# Side-chain recognition at a Bacteroidota sorting domain protein

The target was a secretion system C-terminal sorting domain-containing protein from Bacteroidota, possibly a single domain of it.

Target sequence: MYYSDDEGTVQSNTCMEIATYPEKFSNAITVEISADADDHCIIVLTNKMGRILRMMGVNVNQGKNQIRVDKVYALEAGIYQLNVKNKNSNILYSSILTKF

Starting design, a 94-residue minibinder: NKEEEVSEEEREELEERAEELMKSLEKMPVERLEAIVDRALKKFKNPEVKIQLEMFFKVFLEAVKKGELDATFEFNGFSAEELVEFLEGMLEAQ

Here is the predicted structure of the unmutated complex.
Amino acid sequence: MYYSDDEGTVQSNTCMEIATYPEKFSNAITVEISADADDHCIIVLTNKMGRILRMMGVNVNQGKNQIRVDKVYALEAGIYQLNVKNKNSNILYSSILTKF
Amino acid sequence: NKEEEVSEEEREELEERAEELMKSLEKMPVERLEAIVDRALKKFKNPEVKIQLEMFFKVFLEAVKKGELDATFEFNGFSAEELVEFLEGMLEAQ
Repeated sequence: MYYSDDEGTVQSNTCMEIATYPEKFSNAITVEISADADDHCIIVLTNKMGRILRMMGVNVNQGKNQIRVDKVYALEAGIYQLNVKNKNSNILYSSILTKF
Repeated sequence: NKEEEVSEEEREELEERAEELMKSLEKMPVERLEAIVDRALKKFKNPEVKIQLEMFFKVFLEAVKKGELDATFEFNGFSAEELVEFLEGMLEAQ
């Protein structure tokens, strides 16, 4: 989407509504993506030092998608950041999550 | 500590694999690493896989340049050792 007002033209990018839960996680994080067309994105999980721990490529279908980021149980308790990036590595969504 | 003793051996192996990966990447000039990635992408004909790898390598190369890969790093469930084996396979070309 362009910087300016709602011009009503989306030519190069799919619109995605993204949410994550739970905010405090132990075993897994769920990423919900609602997209208006088929597309692709990448999920990136980093620790508080900015180091990448998990990346997942996602084939996004038009409509609702749920992606489970697992294998996180053994991560150290603390603050983590989850980013969803598009094909051009631009951030579509960012969330701060707590591992307990 | 409620950690299981078996996980200690697995943790040490992971750290060794991650360290080996970082050593291999640190020794490569950036342009050589980019050439290896380009060659790797050409080996994958499935467009869904290729697109995922392209997105991966953009993030991965930036993280390597900044030293921002964690020792427990995984991509789509693949460990650091599996990624090193993938990259080493690309180096076999002359």

The site centred on target strand residues Arg51 to Asn59, with His40, Cys41, Ile42 and the loop around Lys87 nearby. The binder's third helix laid Met55, Phe56 and Val59 against largely hydrophobic side chains, while its following loop and strand made backbone hydrogen bonds along the target.

All structures and effects here were computed, and none was measured. Each trial was compared with the template, the best design up to that point.

## 1. I51T and E74S

With I51T and E74S, computed binding went up greatly, and this design became the template. Binder Ile51 had packed on target His40, whereas threonine lay against target Lys87. In the binder strand, Glu74 had paired with the backbone of target Leu53 and Met55 and rested on Arg54. Ser74 paired instead with target Met55 and Gly57 and touched Met56.

The strand had thus slipped two residues along its partner, and binder Ala71 gained a backbone bond to target Ile52. A small side chain may have favored this register, though neither mutation was tested alone.

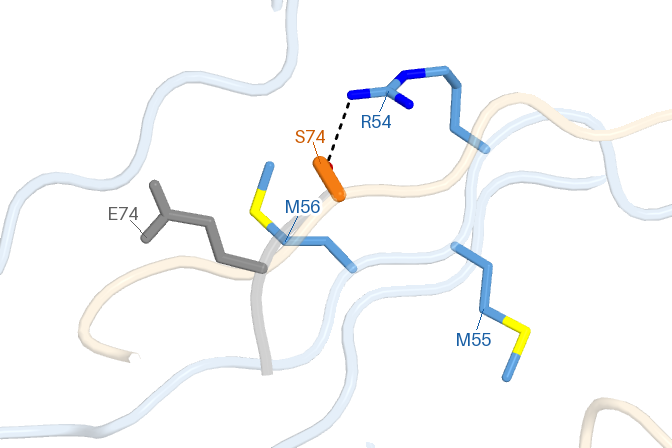
E74S near target Arg54, Met55 and Met56, with the old binder overlaid on the new pose and the old side chain gray, the new one orange and target residues blue. Each close-up shows one of several predicted models, with close polar atoms joined by dashes; the text counts only contacts that most of the models share.

## 2. K58V

K58V left the modelled interaction about as strong as before, and the template stayed. Lys58, on the binder's third helix, had only grazed target Ser89, and valine found no lasting partner. The long, charged side chain apparently contributed little.

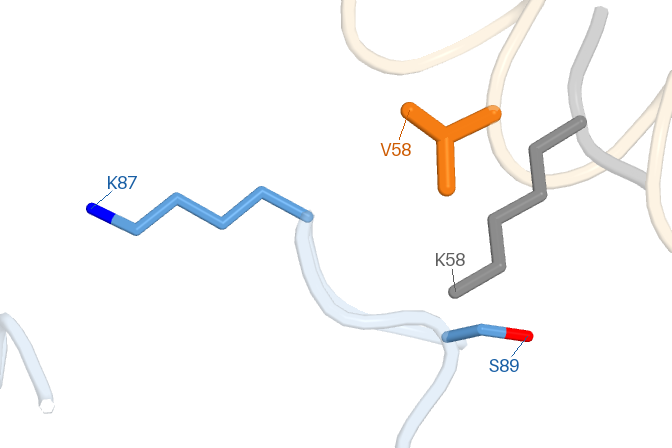
K58V beside target Lys87 and Ser89.

## 3. S24E and F73Y

The pair S24E and F73Y came out ahead in the prediction and was carried forward. Binder position 24, in the first helix, had no persistent target contact in either form. In the binder strand, Tyr73 packed on target Met55 as phenylalanine had, keeping an aromatic ring against the flexible, sulfur-containing chain.

Binder Asp70 gained packing on target Leu53, and binder Thr72 on target Lys71. The gain could not be assigned to either mutation.

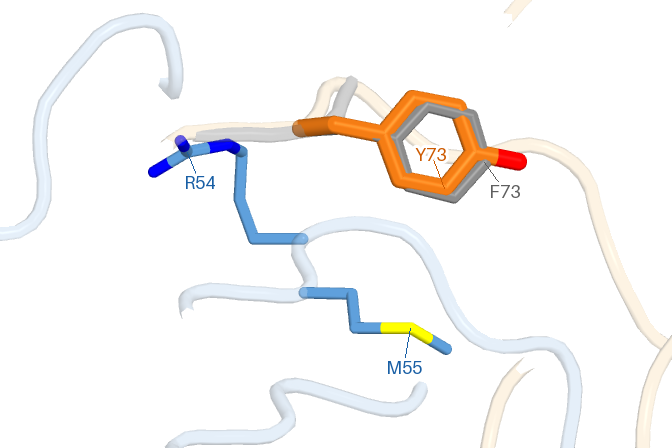
F73Y with target Arg54 and Met55.

## 4. A71Y

A71Y made the modelled interaction much weaker and was discarded. In the binder loop, Ala71 had bonded to the backbone of target Ile52 and nestled against Ile52 and Leu53. With tyrosine, the binder could not be placed reliably. A large, rigid ring probably did not fit so close to the paired backbones.

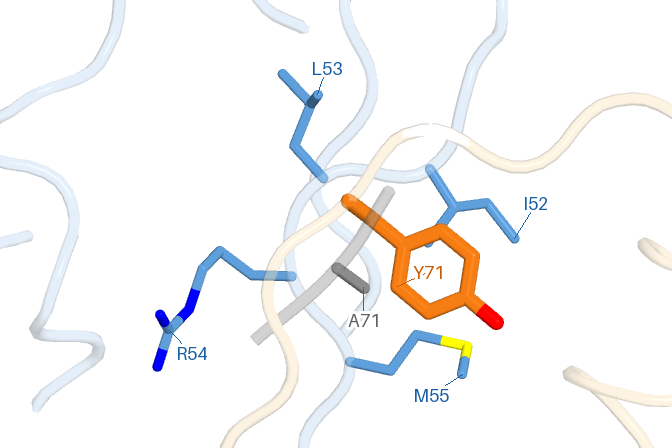
A71Y with target Ile52, Leu53, Arg54 and Met55.

## 5. F60Y

F60Y was far inferior by the score and was dropped. Phe60, on the binder's third helix, had just brushed target Met55. Tyrosine packed against it, while binder Phe56 lost contact with target Met56. These small shifts did not explain so large a loss; perhaps the hydroxyl disturbed the binder's own hydrophobic packing.

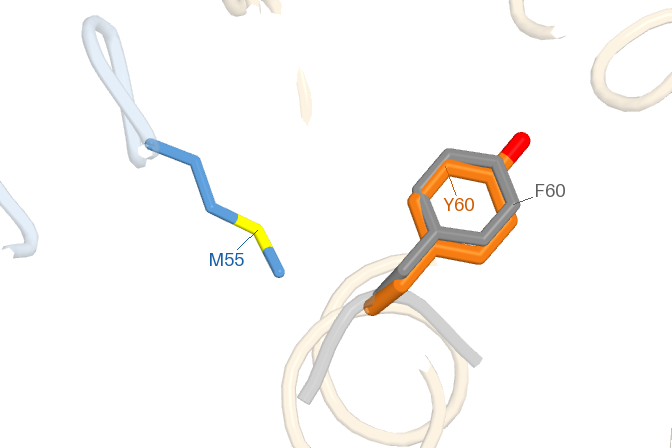
F60Y next to target Met55.

## 6. S74Y

Computed binding went down sharply with S74Y, so serine remained. Binder Tyr74 preserved serine's hydrogen bond to target Arg54, its backbone pairing and its packing on target Met56. It also reached target Asp70 and Lys71.

However, binder Thr72 lost its backbone bond to target Arg54 and its packing on target Lys71. The ring may have crowded the neighbouring strand residues, and its extra contacts brought no predicted benefit.

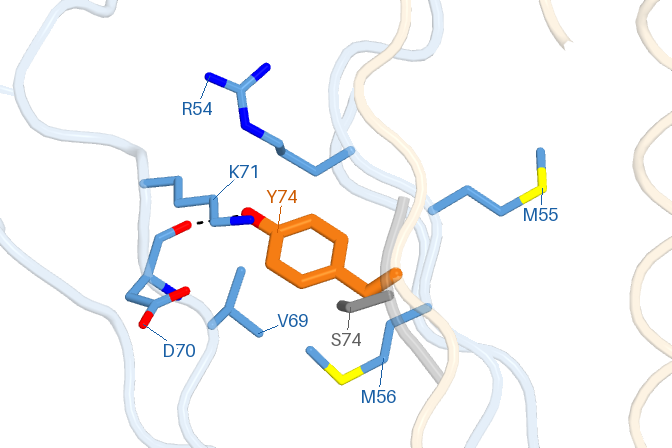
S74Y among target Arg54, Met55, Met56, Val69, Asp70 and Lys71.

## 7. Q52E and Y73V

Together, Q52E and Y73V fell far behind in the prediction and were not kept. On the binder helix, Gln52 had hydrogen-bonded to the backbone of target Gly57. Glutamate, lacking the amide donor, bonded to target Asn59 and packed on His40.

Binder Val73 hardly reached target Met55, which tyrosine had covered. Losing that hydrophobic cover was a plausible cause, although the mutations were not separated.

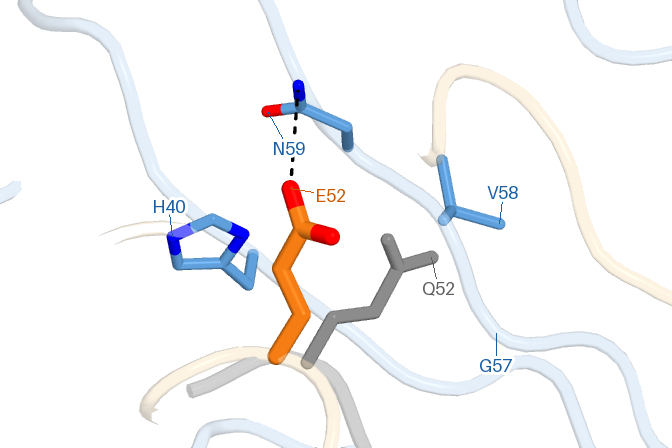
Q52E with target His40, Gly57, Val58 and Asn59.

## 8. Q52E and E68D

Combining Q52E with E68D left computed binding essentially level, and the template stood. Binder Glu52 again exchanged target Gly57 for His40 and Asn59. In the binder loop, Asp68 kept the backbone bond to target Ile52, a contact that needs no particular side chain. The tolerance of glutamate here cast suspicion on Y73V in the previous trial, without proving it responsible.

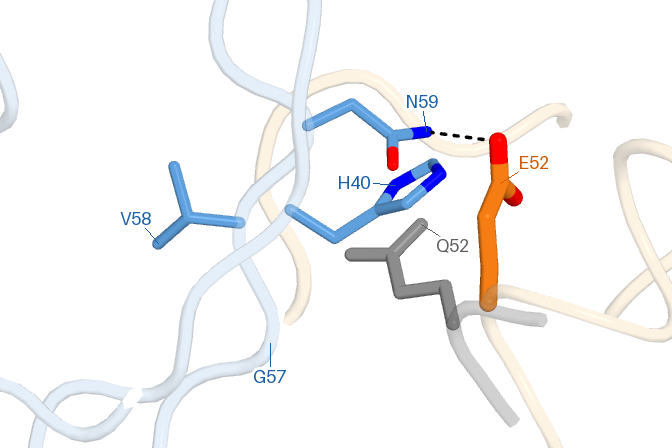
Q52E near target His40, Gly57, Val58 and Asn59.

## 9. T51Q

T51Q was neither superior nor inferior by the score and was not adopted. In the template, binder Thr51 rested on target His40, and glutamine did likewise. Binder Val59 moved from target Met55 to Ser89, while binder Phe60 took up packing on that methionine. Either polar side chain appeared adequate beside the histidine.

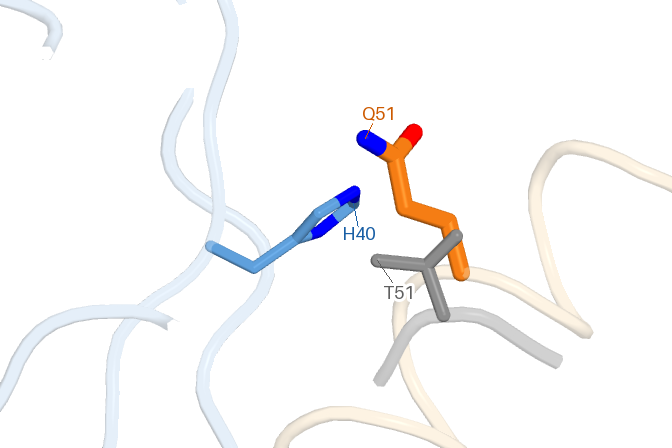
T51Q against target His40.

## 10. F56H and F75Y

The modelled interaction became much weaker with F56H and F75Y, and both were discarded. Binder Phe56 had spanned target Ile42, Met55 and Met56, but histidine kept only Met55. Position 75 in the binder strand merely skimmed target Gly57 with either ring. The smaller, more polar imidazole probably suited the hydrophobic patch poorly, though a cost from Tyr75 could not be excluded.

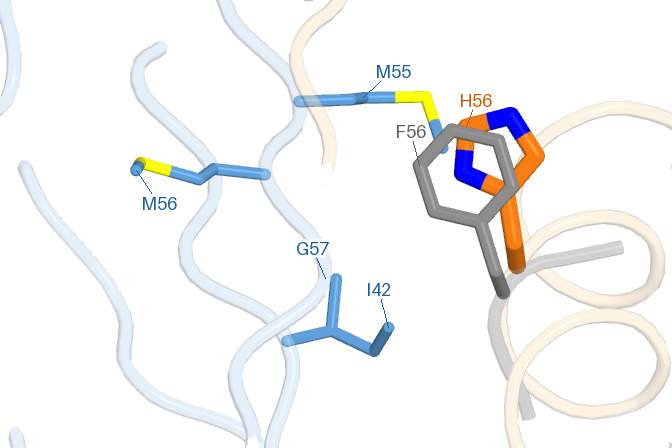
F56H with target Ile42, Met55, Met56 and Gly57.

## 11. L69I and A71G

L69I with A71G came out far behind in the prediction, leaving the template in place. Binder Ile69 packed on target Ile52 as leucine had. Binder Gly71, however, lost alanine's backbone bond and nearly all its packing on target Ile52 and Leu53. Glycine removes a methyl group and frees the backbone, which may have loosened the loop; the effect of L69I was not isolated.

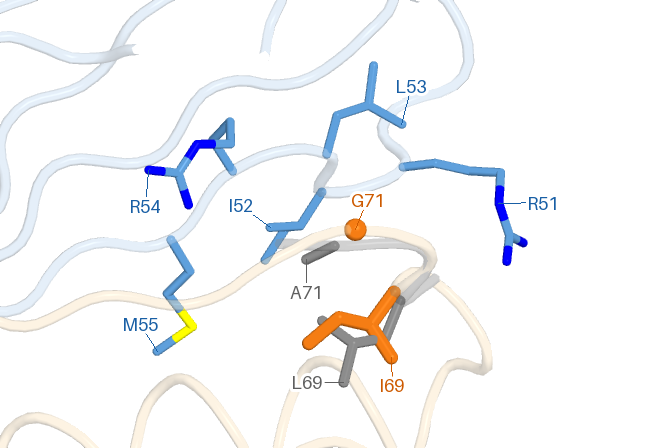
A71G and L69I along target Arg51 to Met55.

## 12. E68Q and A71I

E68Q and A71I produced no clear change in computed binding and were not retained. Binder Gln68 traded a backbone-to-backbone bond with target Ile52 for a side-chain bond and packing. Binder Ile71 lay on target Ile52 and Met55, but the backbone bonds from binder positions 70 and 71 disappeared.

Aliphatic packing may have offset the lost pairing. In this combination, position 71 accommodated more than a methyl group, despite its poor showing with tyrosine.

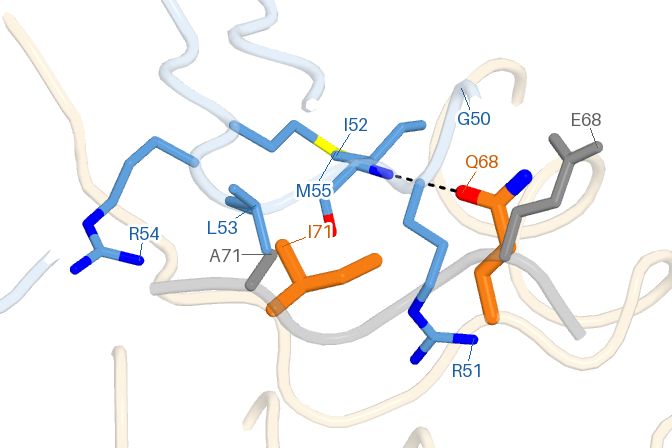
A71I and E68Q along target Gly50 to Met55.

## 13. F60L and D70N

The design bearing F60L and D70N was far inferior by the score and was set aside. Binder Leu60, like phenylalanine, scarcely met target Met55. In the binder loop, Asp70 had bonded to the backbone of target Ile52 and packed on Leu53. Asparagine held neither contact, and binder Ala71 also lost its backbone bond. Either a loosened loop or altered helix packing could have been responsible.

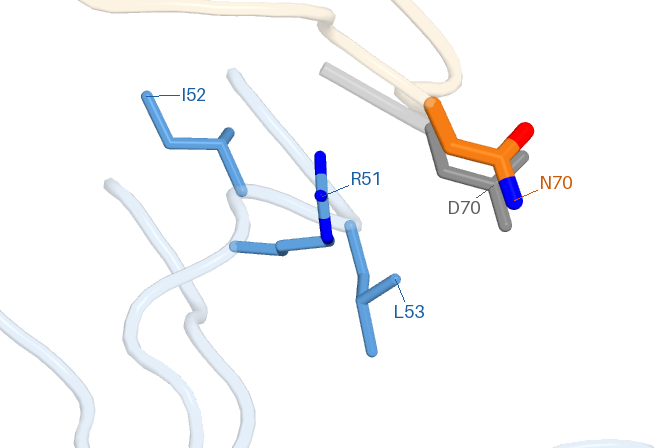
D70N near target Arg51, Ile52 and Leu53.

## 14. K58L and D70E

Computed binding went down with K58L and D70E, and neither was kept. Binder position 58 stayed at the fringe of the target's Lys87 loop. Binder Glu70 retained the backbone bond to target Ile52, but its longer side chain lay on target Arg51 instead of Leu53. Since valine had been tolerated at position 58, D70E was the likelier cause, though leucine was not tested alone.

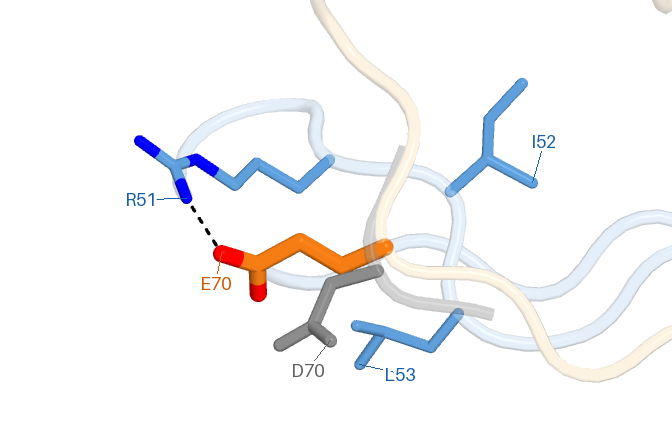
D70E near target Arg51, Ile52 and Leu53.

## 15. E48R and F56H

E48R and F56H weakened the modelled interaction greatly, so the template was unchanged. On the binder helix, Glu48 had lightly touched target His40, and arginine made only glancing contacts there and with target Asp38, Asn59 and Asn61. Binder His56 again lost target Ile42 and Met56. The same loss with a different partner mutation strengthened the inference that this patch preferred phenylalanine.

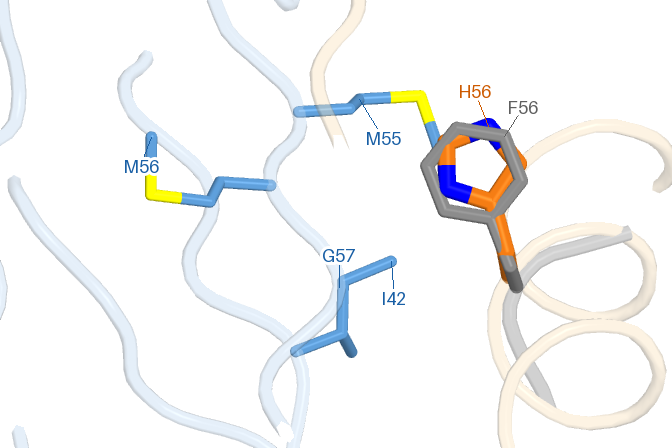
F56H beside target Ile42, Met55, Met56 and Gly57.

## 16. Q52R and F60Y

Q52R and F60Y finished far behind in the prediction and were dropped. Binder Arg52 gave up glutamine's bond to target Gly57, bonding to Asn59 and packing on His40 much as glutamate had. Binder Tyr60 again packed on target Met55. Because F60Y alone had caused a large decline, little could be concluded about arginine.

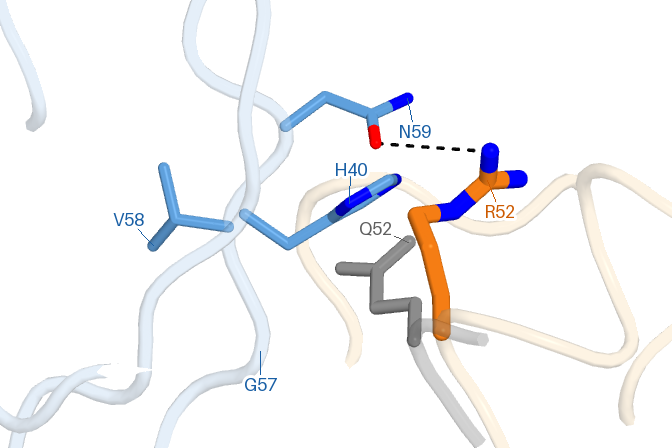
Q52R with target His40, Gly57, Val58 and Asn59.

## 17. F60I and D70E

With F60I and D70E, computed binding went down steeply, and the template remained. Binder Ile60 packed more closely on target Met55 than phenylalanine had. Binder Glu70 formed a salt bridge with target Arg51 but again left Leu53. Every replacement of binder Phe60 had accompanied a large decline, suggesting a role in supporting the fold, for which the new ion pair did not compensate.

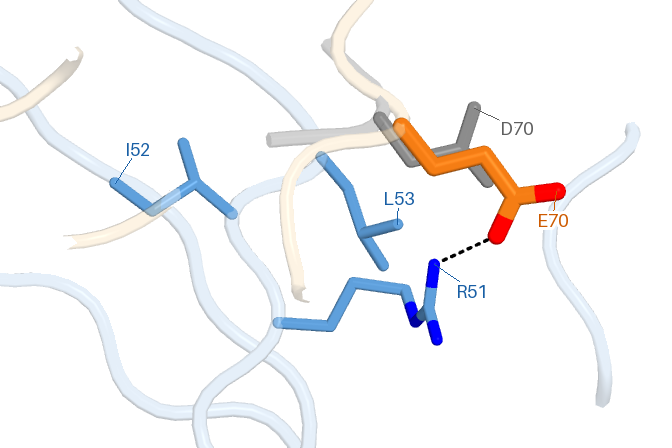
D70E with target Arg51, Ile52 and Leu53.

## 18. F78V

F78V was superior by the score and became the template. Position 78, in the loop after the binder strand, held no lasting target contact before or after. Binder Thr72 and Ser74 even lost hydrogen bonds to target Arg54. The contacts did not account for the gain, which may have arisen within the binder.

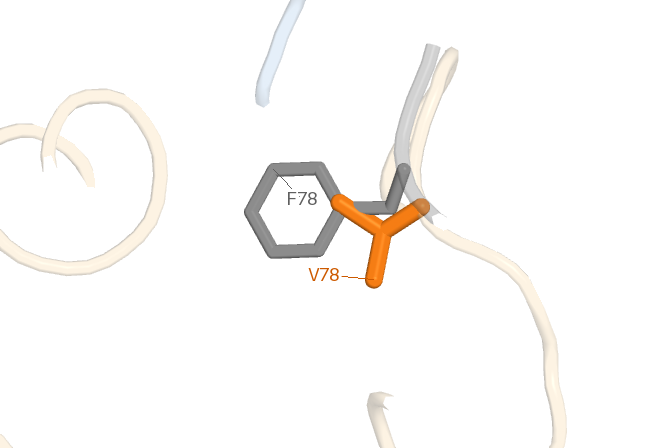
F78V, with no target residue near enough to be drawn.

## 19. E48N

The modelled interaction grew stronger with E48N, and the mutation was kept. In the template, binder Glu48 bonded to target His40 through its backbone. Asparagine preserved that bond and added one from its side chain. A short, neutral amide, able to donate or accept, probably suited the histidine better than the longer carboxylate.

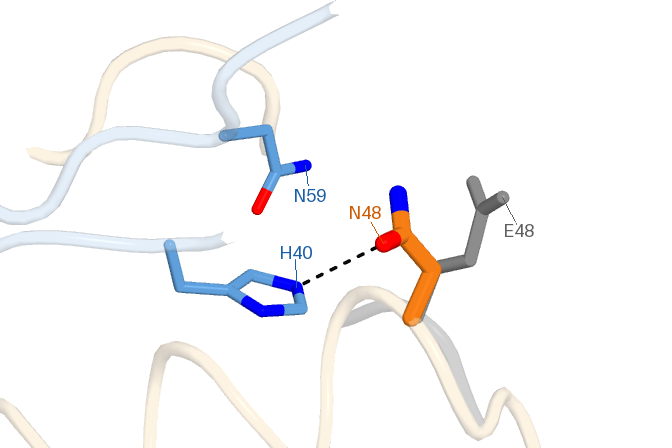
E48N near target His40 and Asn59.

## What the target wants from a binder

The best design carried S24E, E48N, I51T, F73Y, E74S and F78V, and came out far ahead of the start in the prediction.

Final design: NKEEEVSEEEREELEERAEELMKELEKMPVERLEAIVDRALKKFKNPNVKTQLEMFFKVFLEAVKKGELDATYSFNGVSAEELVEFLEGMLEAQ

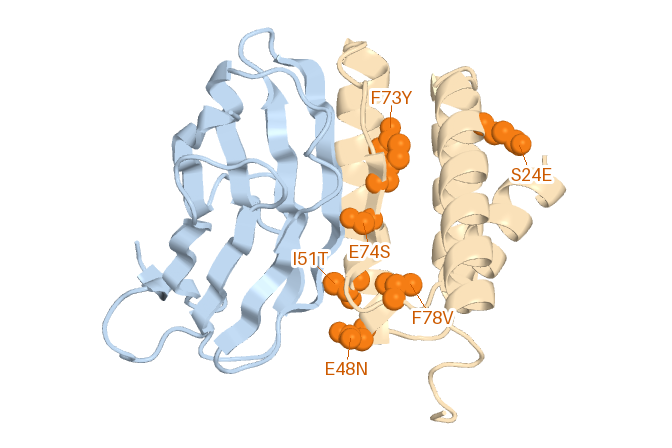
The final complex, with the target pale blue, the binder pale orange and side chains that differ from the start as orange spheres.

The predictions favored a hydrophobic helix face beside a paired strand. Binder Met55, Phe56 and Val59 covered the area around target Ile42 and Met55, aided by an aromatic ring at binder position 73. At the polar rim, binder Asn48 and Thr51 met target His40, while binder Gln52 bonded to target Asn59.

Binder residues 67 to 77 supplied backbone hydrogen bonds along target Arg51 to Asn59. Here the predictions favored aspartate at 70, alanine at 71 and a small serine at 74. Away from direct contact, they favored keeping Phe60 and placing valine at 78. Binder positions 51, 58 and 68 tolerated some variation.

The clearest changes to avoid were tyrosines at binder positions 60, 71 and 74. Histidine at 56, glycine at 71, valine at 73 and replacements of Asp70 were also disfavored, though only tested in pairs. Additional contacts alone were no assurance of stronger predicted binding.